The binder covers a helix, the strand that follows it and the loop between them, together with a small patch near the N-terminus, on a phage portal protein from Burkholderiaceae (the sequence may represent a single domain). The binder is an antibody Fv whose residues are marked heavy or light and numbered sequentially along each chain; unmarked residues belong to the target. All structures and binding changes described here are computational predictions, not observations.

Target sequence: MTAFAYIDIADVPTHLRETSAQRIDSLTGATLIAFEGCPLIGQSEPEKPQQIEFPFPRLQAIRWQLVEWLSYYGINFTVVF

Starting design: VH: QVQLVQSGAEVKKPGSSVKVSCKASGGYFNLGRFSWVRQAPGQGLEWMGWILLYYGTTNYAQKFQGRVIITADESSNTAYMELNSLKSEDTAVYYCAKWVWEPLYDGGKIRFTLSIIWGQGTMVTVSS VL: DIVLTQTPLSLPVSLGDQASISCRSSQSLVPSNLNIYFHWYLQKPGQSPKLLIYKTSNRASGVPDRFSGSGSGTDFTLKISRVEAEDLGVYFCSQYNILDGQTFGAGTKLELK

Here is the predicted structure of the unmutated complex.
């Protein structure tokens, strides 16, 4: 079972957006986004540029690191299983 | 449902110290920060400080710098607030508050929104 | 430090009245200040405070839609469209700086006249 976490980029503080490293994945066309201090790489599809997707794998320690980063900045999120 | 349960009321003499505990139970993700806020009788709310549980990082209000020590035990999801050199003006109800994630279930999705819950309060009375 | 000034400090009402509580910040809390949030709490007699409104206008879970929050910059408002007995108590505004800490207004006591 593969799970994903989703955030709205509007909920991400501006300084994190401005300092993020971004590139386009040549295979999928998605934008890959590395936020400062975030443990996971997010991605954004061209059709939904406001939505950032993160892996939400079964390994609980990885989930907790992502959720801690979200908590630190007060960013609401949705998990889809 | 996340619950915060605080230790019981205390009566203290001036010059002594008090240590109040706050245990979080239930909920998603044993993470976030614990804040300590006090309320003197008939007065408003006064923030004392917080601890980021995952990193152990503390931040204290200027008024309490040097008198307050906030610690946590990650394994039990419990925070502690110690206030030293007590004076009569420290008589108050001491609250912990915690950021929690509230789930909303919607068609195979779980939306987590950040919320803040408060403990029941701990009355600390400082009298000679 | 950011100072929050609530007005009025006491608001006598009859049940069914509209009520409006103001909170003014000594410094701007504009959205471009990314680490500062504005909240409202209700403390009923003999109880701990409970979150009512977060991030200026979002109702916390279980809060009735008769409560609404608004504002930006230095001026913030909480409105109750029809006061019920369960709404009586002390309302606190608060600013929350994710990095530096938080402050509270002095409180507004909503009470029957």
């Amino acid at each position: 079972m593969t799970a994903f976490a989703y955030i709205d980029i509007a909920d991400v503080p501006t300084h994190l957006r401005e300092t993020s490293a971004q590139r386009i994945d040549s295979l999928t066309g998605a934008t890959l986004i590395a936020f400062e201090g975030c443990p996971l790489i997010g991605q954004s599809e061209p059709e939904k540029p406001q939505q950032i997707e993160f892996p939400f794998p079964r390994l609980q320690a990885i989930r907790w690191q992502l959720v801690e980063w979200l908590s630190y900045y007060g960013i609401n999120f949705t998990v889809v299983f | 449902q996340v619950q915060l349960v605080q230790s019981g009321a205390e009566v203290k003499k001036p010059g002594s110290s008090v240590k109040v505990s706050c245990k979080a139970s239930g909920g998603y993700f044993n993470l976030g920060r614990f804040s300590w806020v006090r309320q003197a009788p008939g007065q408003g709310l006064e923030w004392m400080g917080w601890i980021l549980l995952y990193y152990g990082t503390t931040n204290y209000a200027q008024k309490f710098q040097g008198r307050v020590i906030i610690t946590a035990d990650e394994s039990s999801n419990t925070a502690y607030m110690e206030l030293n050199s007590l004076k009569s003006e420290d008589t108050a109800v001491y609250y912990c508050a915690k950021w929690v994630w509230e789930p909303l279930y919607d068609g195979g999705k779980i939306r987590f929104t950040l919320s803040i819950i408060w403990g029941q309060g701990t009355m600390v009375t400082v009298s000679s | 430090d950011i100072v929050l000034t609530q007005t009025p400090l006491s608001l006598p009402v009859s049940l069914g009245d509209q009520a409006s509580i103001s909170c003014r910040s000594s410094q701007s809390l504009v959205p471009s200040n990314l680490n500062i949030y504005f909240h409202w709490y209700l403390q009923k007699p003999g109880q701990s405070p409970k979150l009512l409104i977060y991030k200026t206008s979002n109702r916390a879970s279980g809060v009735p839609d008769r409560f609404s929050g608004s504002g930006s910059g230095t001026d913030f408002t909480l409105k109750i469209s029809r006061v019920e007995a369960e709404d009586l108590g002390v309302y606190f505004c608060s600013q929350y700086n994710i990095l530096d800490g938080q402050t509270f207004g002095a409180g507004t006591k909503l009470e029957l006249k």

At the outset, CDR-H3 runs along the target strand, pairing backbone to backbone with F77 and V79. CDR-H1 and CDR-H2 lie against the helix from W64 to Y72, and the light chain meets Y72 to G74 as well as P13 and T14. Each candidate is built on, and compared with, the best design so far, called the working design.

The first candidate combines heavy G32N, heavy R111W and light L99I. Heavy G32 grazes E68, heavy R111 grazes F77 and T78, and light L99 rests on Y72. Should these mutations be made, recognition of the target is predicted to deteriorate sharply. No reliable bound arrangement emerges, so contacts cannot show which mutation is responsible.

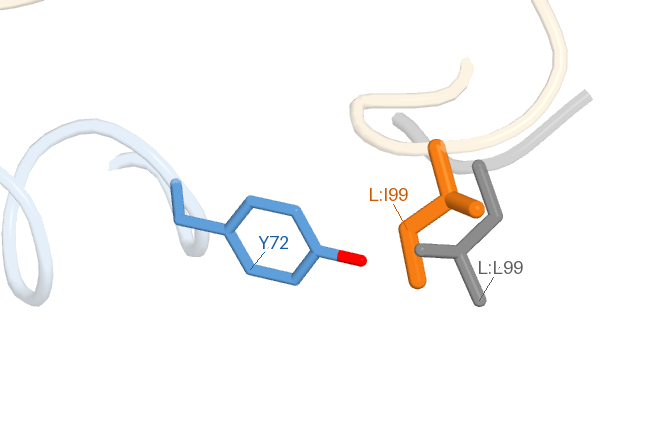
Light L99I near target Y72, overlaid on the earlier pose, with the old side chain in gray, the new one in orange and the target in blue. Throughout, dashed lines are the polar contacts of just the one model drawn; a bond that most other predictions lack is treated as absent in the text.

The second candidate carries heavy Y54V, heavy I110V and light Y37E. Heavy Y54 lies against E68, heavy I110 pairs with the V79 backbone and contacts F81, and light Y37 hydrogen-bonds to the Y73 backbone. In the model, this set likely disfavors complex formation, and strongly. The binder cannot be placed with confidence. All three side chains shrink, so lost packing is a plausible cause.

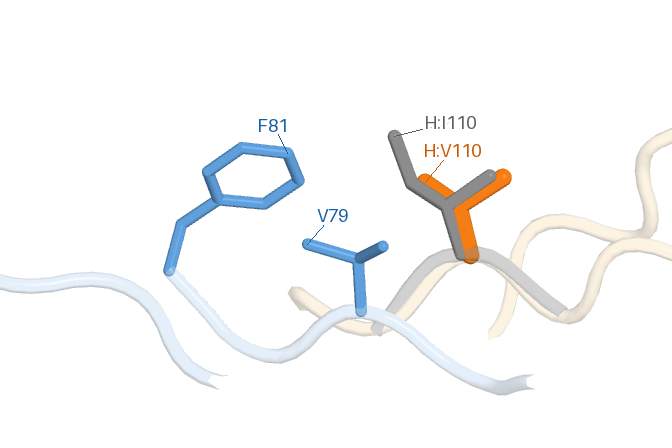
Heavy I110V beside target V79 and F81.

The third candidate is heavy L31V, in CDR-H1, where leucine sits against W64, V67 and E68 of the helix. The binder bearing it is predicted to stick to the target better than the working design, and the mutation is kept. Valine touches the same residues, so the contacts do not explain the gain; a shorter, β-branched side chain may simply fit the helix face with less strain.

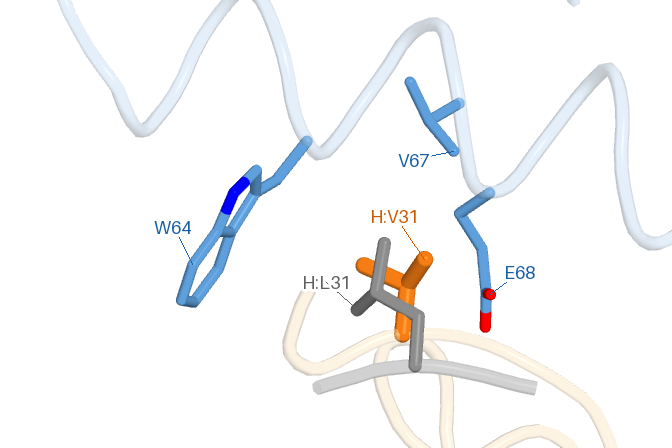
Heavy L31V with target W64, V67 and E68.

The fourth candidate joins heavy Y55S, heavy I110P, heavy T113L and light Y37L. Heavy Y55 contacts E68, heavy I110 engages V79 and F81, heavy T113 contacts N76, and light Y37 hydrogen-bonds to the backbone of Y73 and G74. The computed verdict is highly detrimental, with no dependable model of the complex. Proline has no amide hydrogen and could disrupt the pairing of heavy position 110 with V79, although its effect is not isolated.

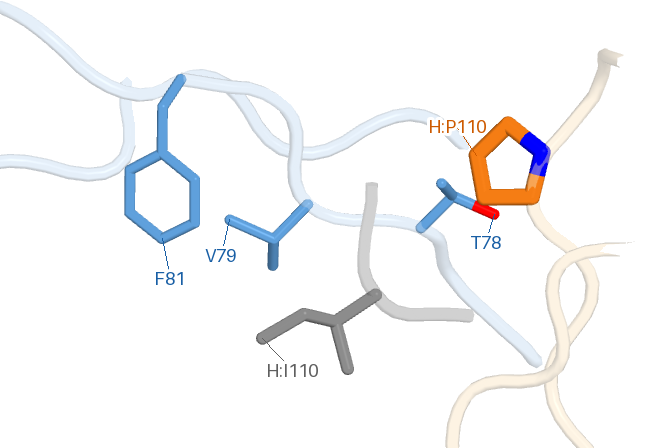
Heavy I110P, overlaid on the earlier pose, with target T78, V79 and F81.

The fifth candidate comprises heavy L52Q, heavy R111K, light Y37S and light K55R. Heavy L52 rests on Y72, and heavy R111 skims F77 and T78. Light Y37 hydrogen-bonds to the backbone of Y73 and G74, and light K55 to that of G74. Should these changes be made, recognition is expected to deteriorate. Heavy Q52 keeps Y72 and adds a hydrogen bond to E68, and heavy K111 remains peripheral. Light S37, however, has no stable contact, and light R55 only brushes N76. Losing hold of the backbone at the end of the helix probably outweighs the new bond.

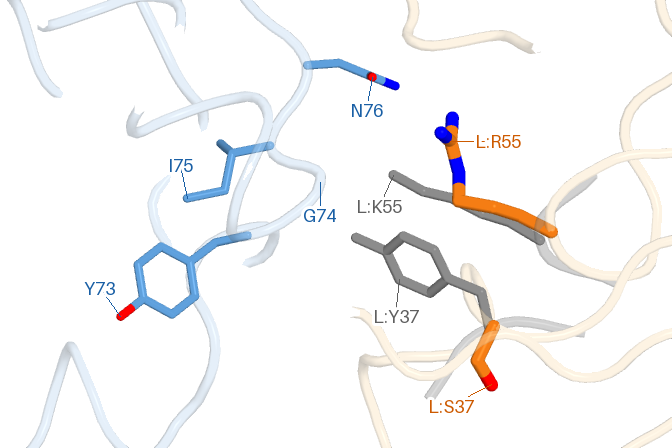
Light K55R and light Y37S near target Y73, G74, I75 and N76.

The sixth candidate introduces heavy V31Y, heavy G32R and heavy F112M. Heavy V31 contacts W64, V67 and E68, the heavy G32 backbone bonds to E68, and heavy F112 pairs with the F77 backbone while lying against F77 and V79. The prediction is that they strongly disfavor complex formation. No trustworthy pose results. Bulkier CDR-H1 residues may crowd the helix, and methionine may cover the strand less well than a flat ring.

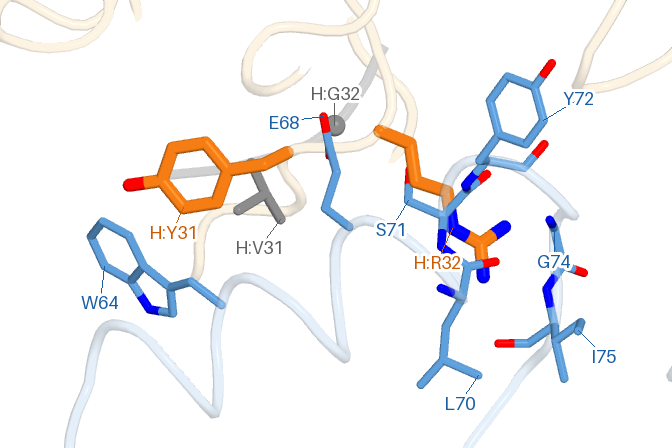
Heavy V31Y and heavy G32R, overlaid on the earlier pose, with target residues including W64, E68, S71 and Y72.

The seventh candidate has heavy G108R, heavy K109R and light L34D. Heavy G108 lightly touches V79 to F81, heavy K109 lies across T78 and V80, and light L34 has no persistent contact at this stage. The binder bearing these mutations is modelled as sticking better than the working design, and all three are carried forward. The arginines reproduce the earlier contacts, while light D34 meets P13 and hydrogen-bonds to the T14 backbone. That added attachment may contribute, but the credit cannot be divided.

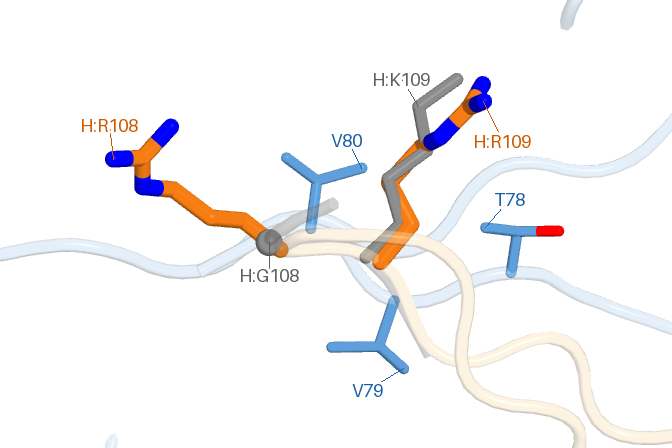
Heavy K109R and heavy G108R along target T78, V79 and V80.

The eighth candidate combines light P31D, light D34Y, light Y37F and light Y54T. Light P31 has no stable contact, light D34 engages P13 and T14, light Y37 bonds to the Y73 backbone, and light Y54, in the framework, grazes N76. The computed verdict is beneficial, and all four enter the working design. Light Y34 now lies against Y72 and Y73 and light F37 against G74, whereas light D31 and light T54 make no lasting contact. Elsewhere, hydrogen bonds appear from heavy R33 to the S71 backbone, from heavy R111 to T78, and between the backbones of light S32 and T14, while light I98 leaves Y73. Aromatic packing at the helix end and a wider resettling of the interface may together repay the bonds given up.

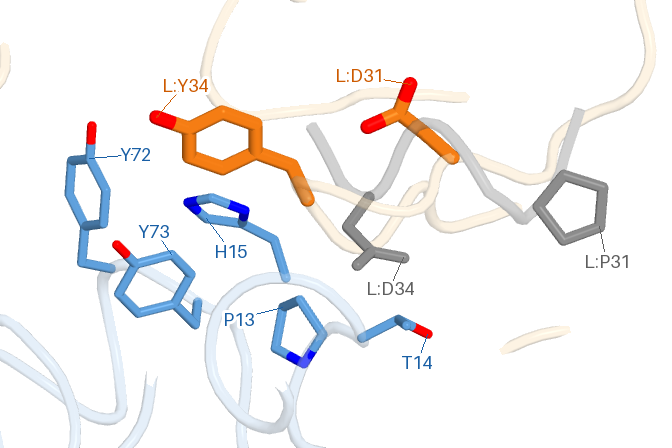
Light D34Y and light P31D with target P13, T14, H15, Y72 and Y73.

The ninth candidate is heavy G32M, at a glycine that only skims E68. Should it be made, predicted recognition continues essentially unaltered, and the working design stands. Methionine also only skims E68. Heavy Y55 and heavy R108 gain hydrogen bonds to the backbones of E68 and F81, respectively, and light F37 reaches Y73, but light Y34 loses Y72 and Y73. These shifts may roughly cancel.

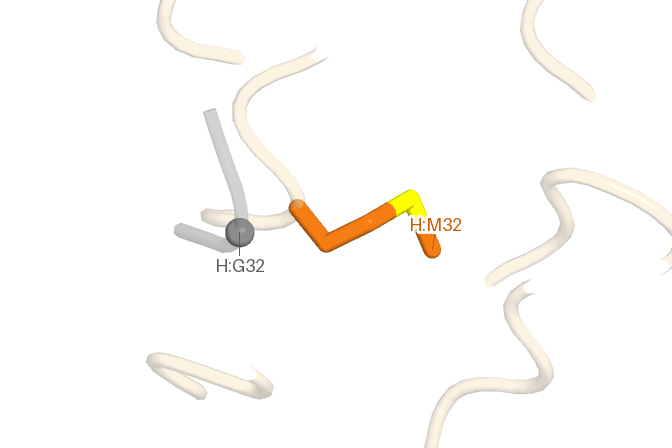
Heavy G32M, with no target residue near enough to be drawn.

The tenth candidate carries heavy R33M, heavy Y55F, heavy W101Q and heavy T113H. Heavy R33 bonds to the S71 backbone, heavy Y55 contacts E68 and Y72, and heavy T113 contacts N76. Heavy W101 spans V67, L70, S71, N76 and F77. According to the model, the set likely disfavors complex formation by a wide margin, and the binding mode is unresolved. Removing the large ring between helix and strand is a reasonable suspect, since glutamine offers much less nonpolar surface.

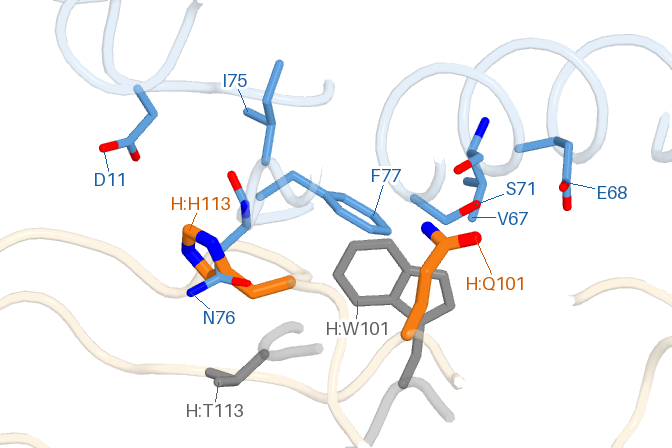
Heavy W101Q and heavy T113H, overlaid on the earlier pose, with target residues including V67, S71, N76 and F77.

The eleventh candidate joins heavy N30S, heavy V31I, heavy R109T and heavy L114P. Heavy N30 brushes E68, heavy V31 now rests on S71, and heavy R109 covers T78 and V80. Heavy L114 contacts S71 and bonds to N76 through its own backbone. This binder is predicted to stick far worse than the working design, and its placement is uncertain. Proline could distort CDR-H3 or remove the bond to N76, though the other mutations may share the blame.

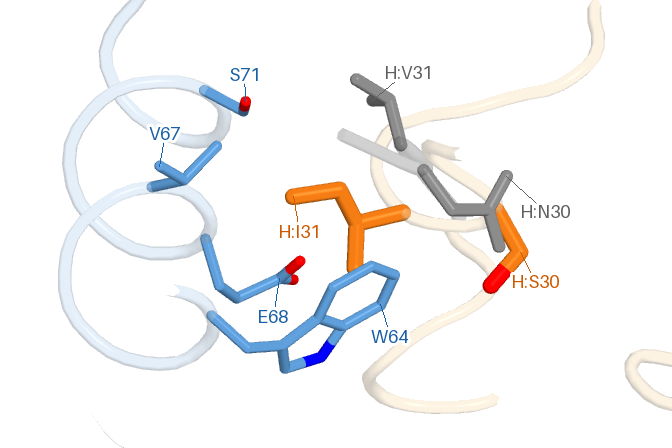
Heavy V31I and heavy N30S with target W64, V67, E68 and S71.

The twelfth candidate is heavy L114N alone, replacing the leucine that contacts S71 and bonds to N76. The computed verdict is severely detrimental. Asparagine retains the backbone bond to N76 but loses the packing against S71. Heavy V31 and heavy R33 also release S71, and light S32 loses its backbone bond to H15. New contacts of heavy N30 with W64, heavy V31 with E68 and heavy W101 (a hydrogen bond) with S71 evidently do not compensate. The nonpolar leucine side chain thus appears to help seat the surrounding loops.

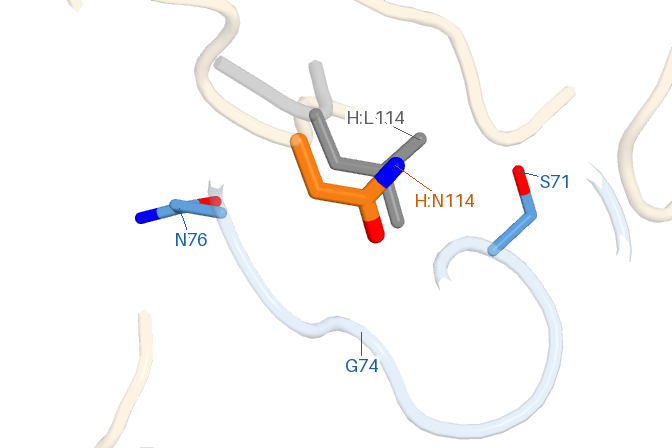
Heavy L114N with target S71, G74 and N76.

The thirteenth candidate comprises heavy Y54N, heavy W101P, heavy I110W and light N33W. Heavy Y54 contacts E68, heavy W101 bridges helix and strand, heavy I110 engages V79 and F81, and light N33 rests on H15. Together they are expected to disfavor complex formation greatly. No convincing complex is obtained, leaving the cause open, although proline at heavy position 101 would both remove the ring and constrain the loop.

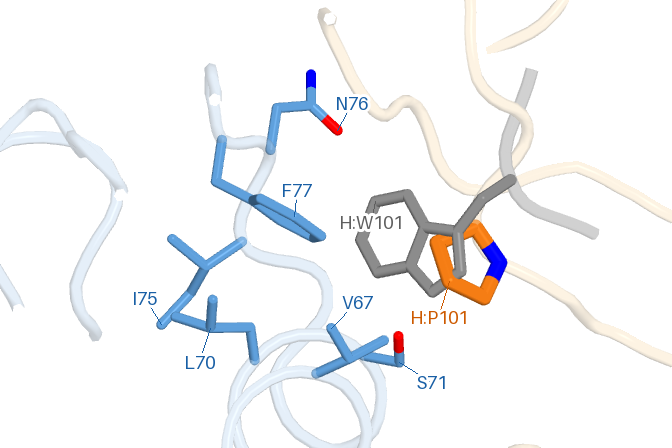
Heavy W101P with target V67, L70, S71, I75, N76 and F77.

The fourteenth candidate is heavy R33K, at the arginine that hydrogen-bonds to the S71 backbone. The binder bearing it is predicted to stick about as well as the working design, which is retained. Lysine keeps the positive charge but makes no stable contact, suggesting that this hydrogen bond contributes little.

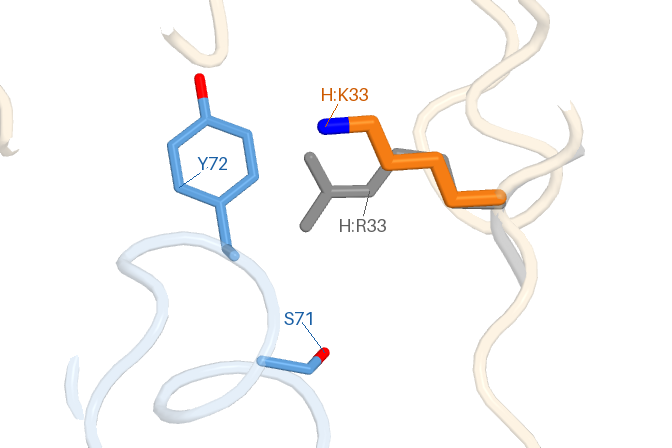
Heavy R33K near target S71 and Y72.

The fifteenth candidate has heavy V31N, light N33Y and light K55Y. Heavy V31 contacts S71, light N33 contacts H15, and light K55 bonds to the G74 backbone. The computed verdict is detrimental. Heavy N31 only grazes E68 and S71, light Y33 still meets H15, and light Y55 bonds to N76 instead of G74. Looser helix packing and loss of the G74 bond are both plausible causes; the latter also accompanies light K55R in the fifth candidate.

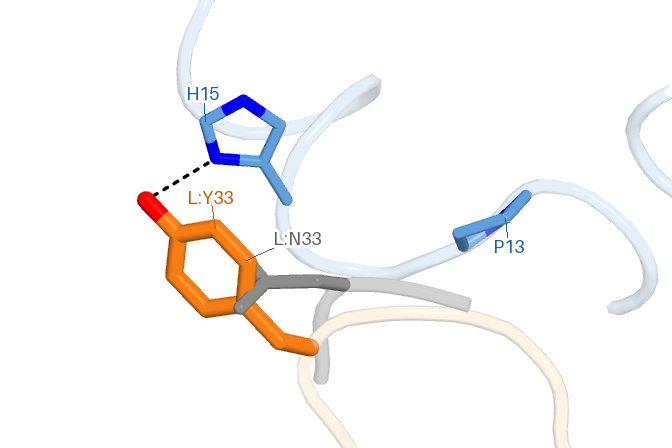
Light N33Y beside target P13 and H15.

The best design overall is the eighth candidate, which is predicted to bind far better than the start and has a confidently modelled interface. It carries heavy L31V, G108R and K109R, and light P31D, L34Y, Y37F and Y54T.

Final design: VH: QVQLVQSGAEVKKPGSSVKVSCKASGGYFNVGRFSWVRQAPGQGLEWMGWILLYYGTTNYAQKFQGRVIITADESSNTAYMELNSLKSEDTAVYYCAKWVWEPLYDGRRIRFTLSIIWGQGTMVTVSS VL: DIVLTQTPLSLPVSLGDQASISCRSSQSLVDSNYNIFFHWYLQKPGQSPKLLITKTSNRASGVPDRFSGSGSGTDFTLKISRVEAEDLGVYFCSQYNILDGQTFGAGTKLELK

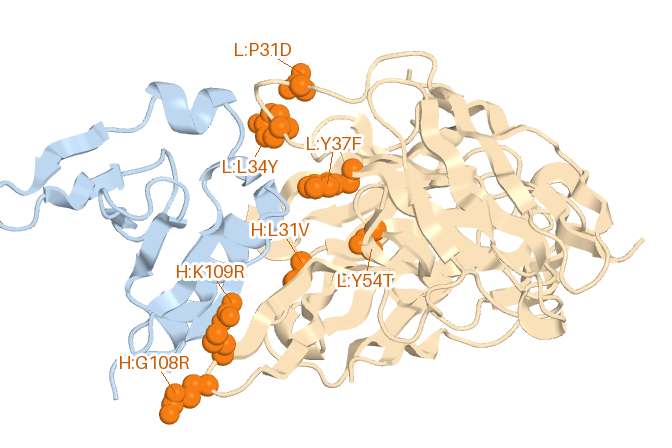
The whole final complex, with the target in pale blue, the binder in pale orange and side chains that differ from the start as orange spheres.

The predictions favor a binder whose CDR-H3 pairs with the target strand through the backbones of heavy positions 108, 110 and 112, with heavy I110 and heavy F112 covering its nonpolar side chains and a long residue at heavy position 109 crossing T78 and V80. They favor tryptophan at heavy position 101, between helix and strand, and compact nonpolar residues against the helix: leucine at heavy position 114 and valine at heavy position 31, both supported by single mutations. Aromatic rings cover much of the remaining helix and its end, from heavy F29, Y54 and Y55 to light Y34 and F37, while light K55 reaches the G74 backbone. Heavy positions 32 and 33 tolerate methionine and lysine, respectively. The clearest thing to avoid is a polar replacement such as asparagine at heavy position 114. On the weaker evidence of combined mutations, the predictions also disfavor prolines at the contacting positions of CDR-H3, loss of heavy W101, nonaromatic residues at light position 37 and replacement of light K55.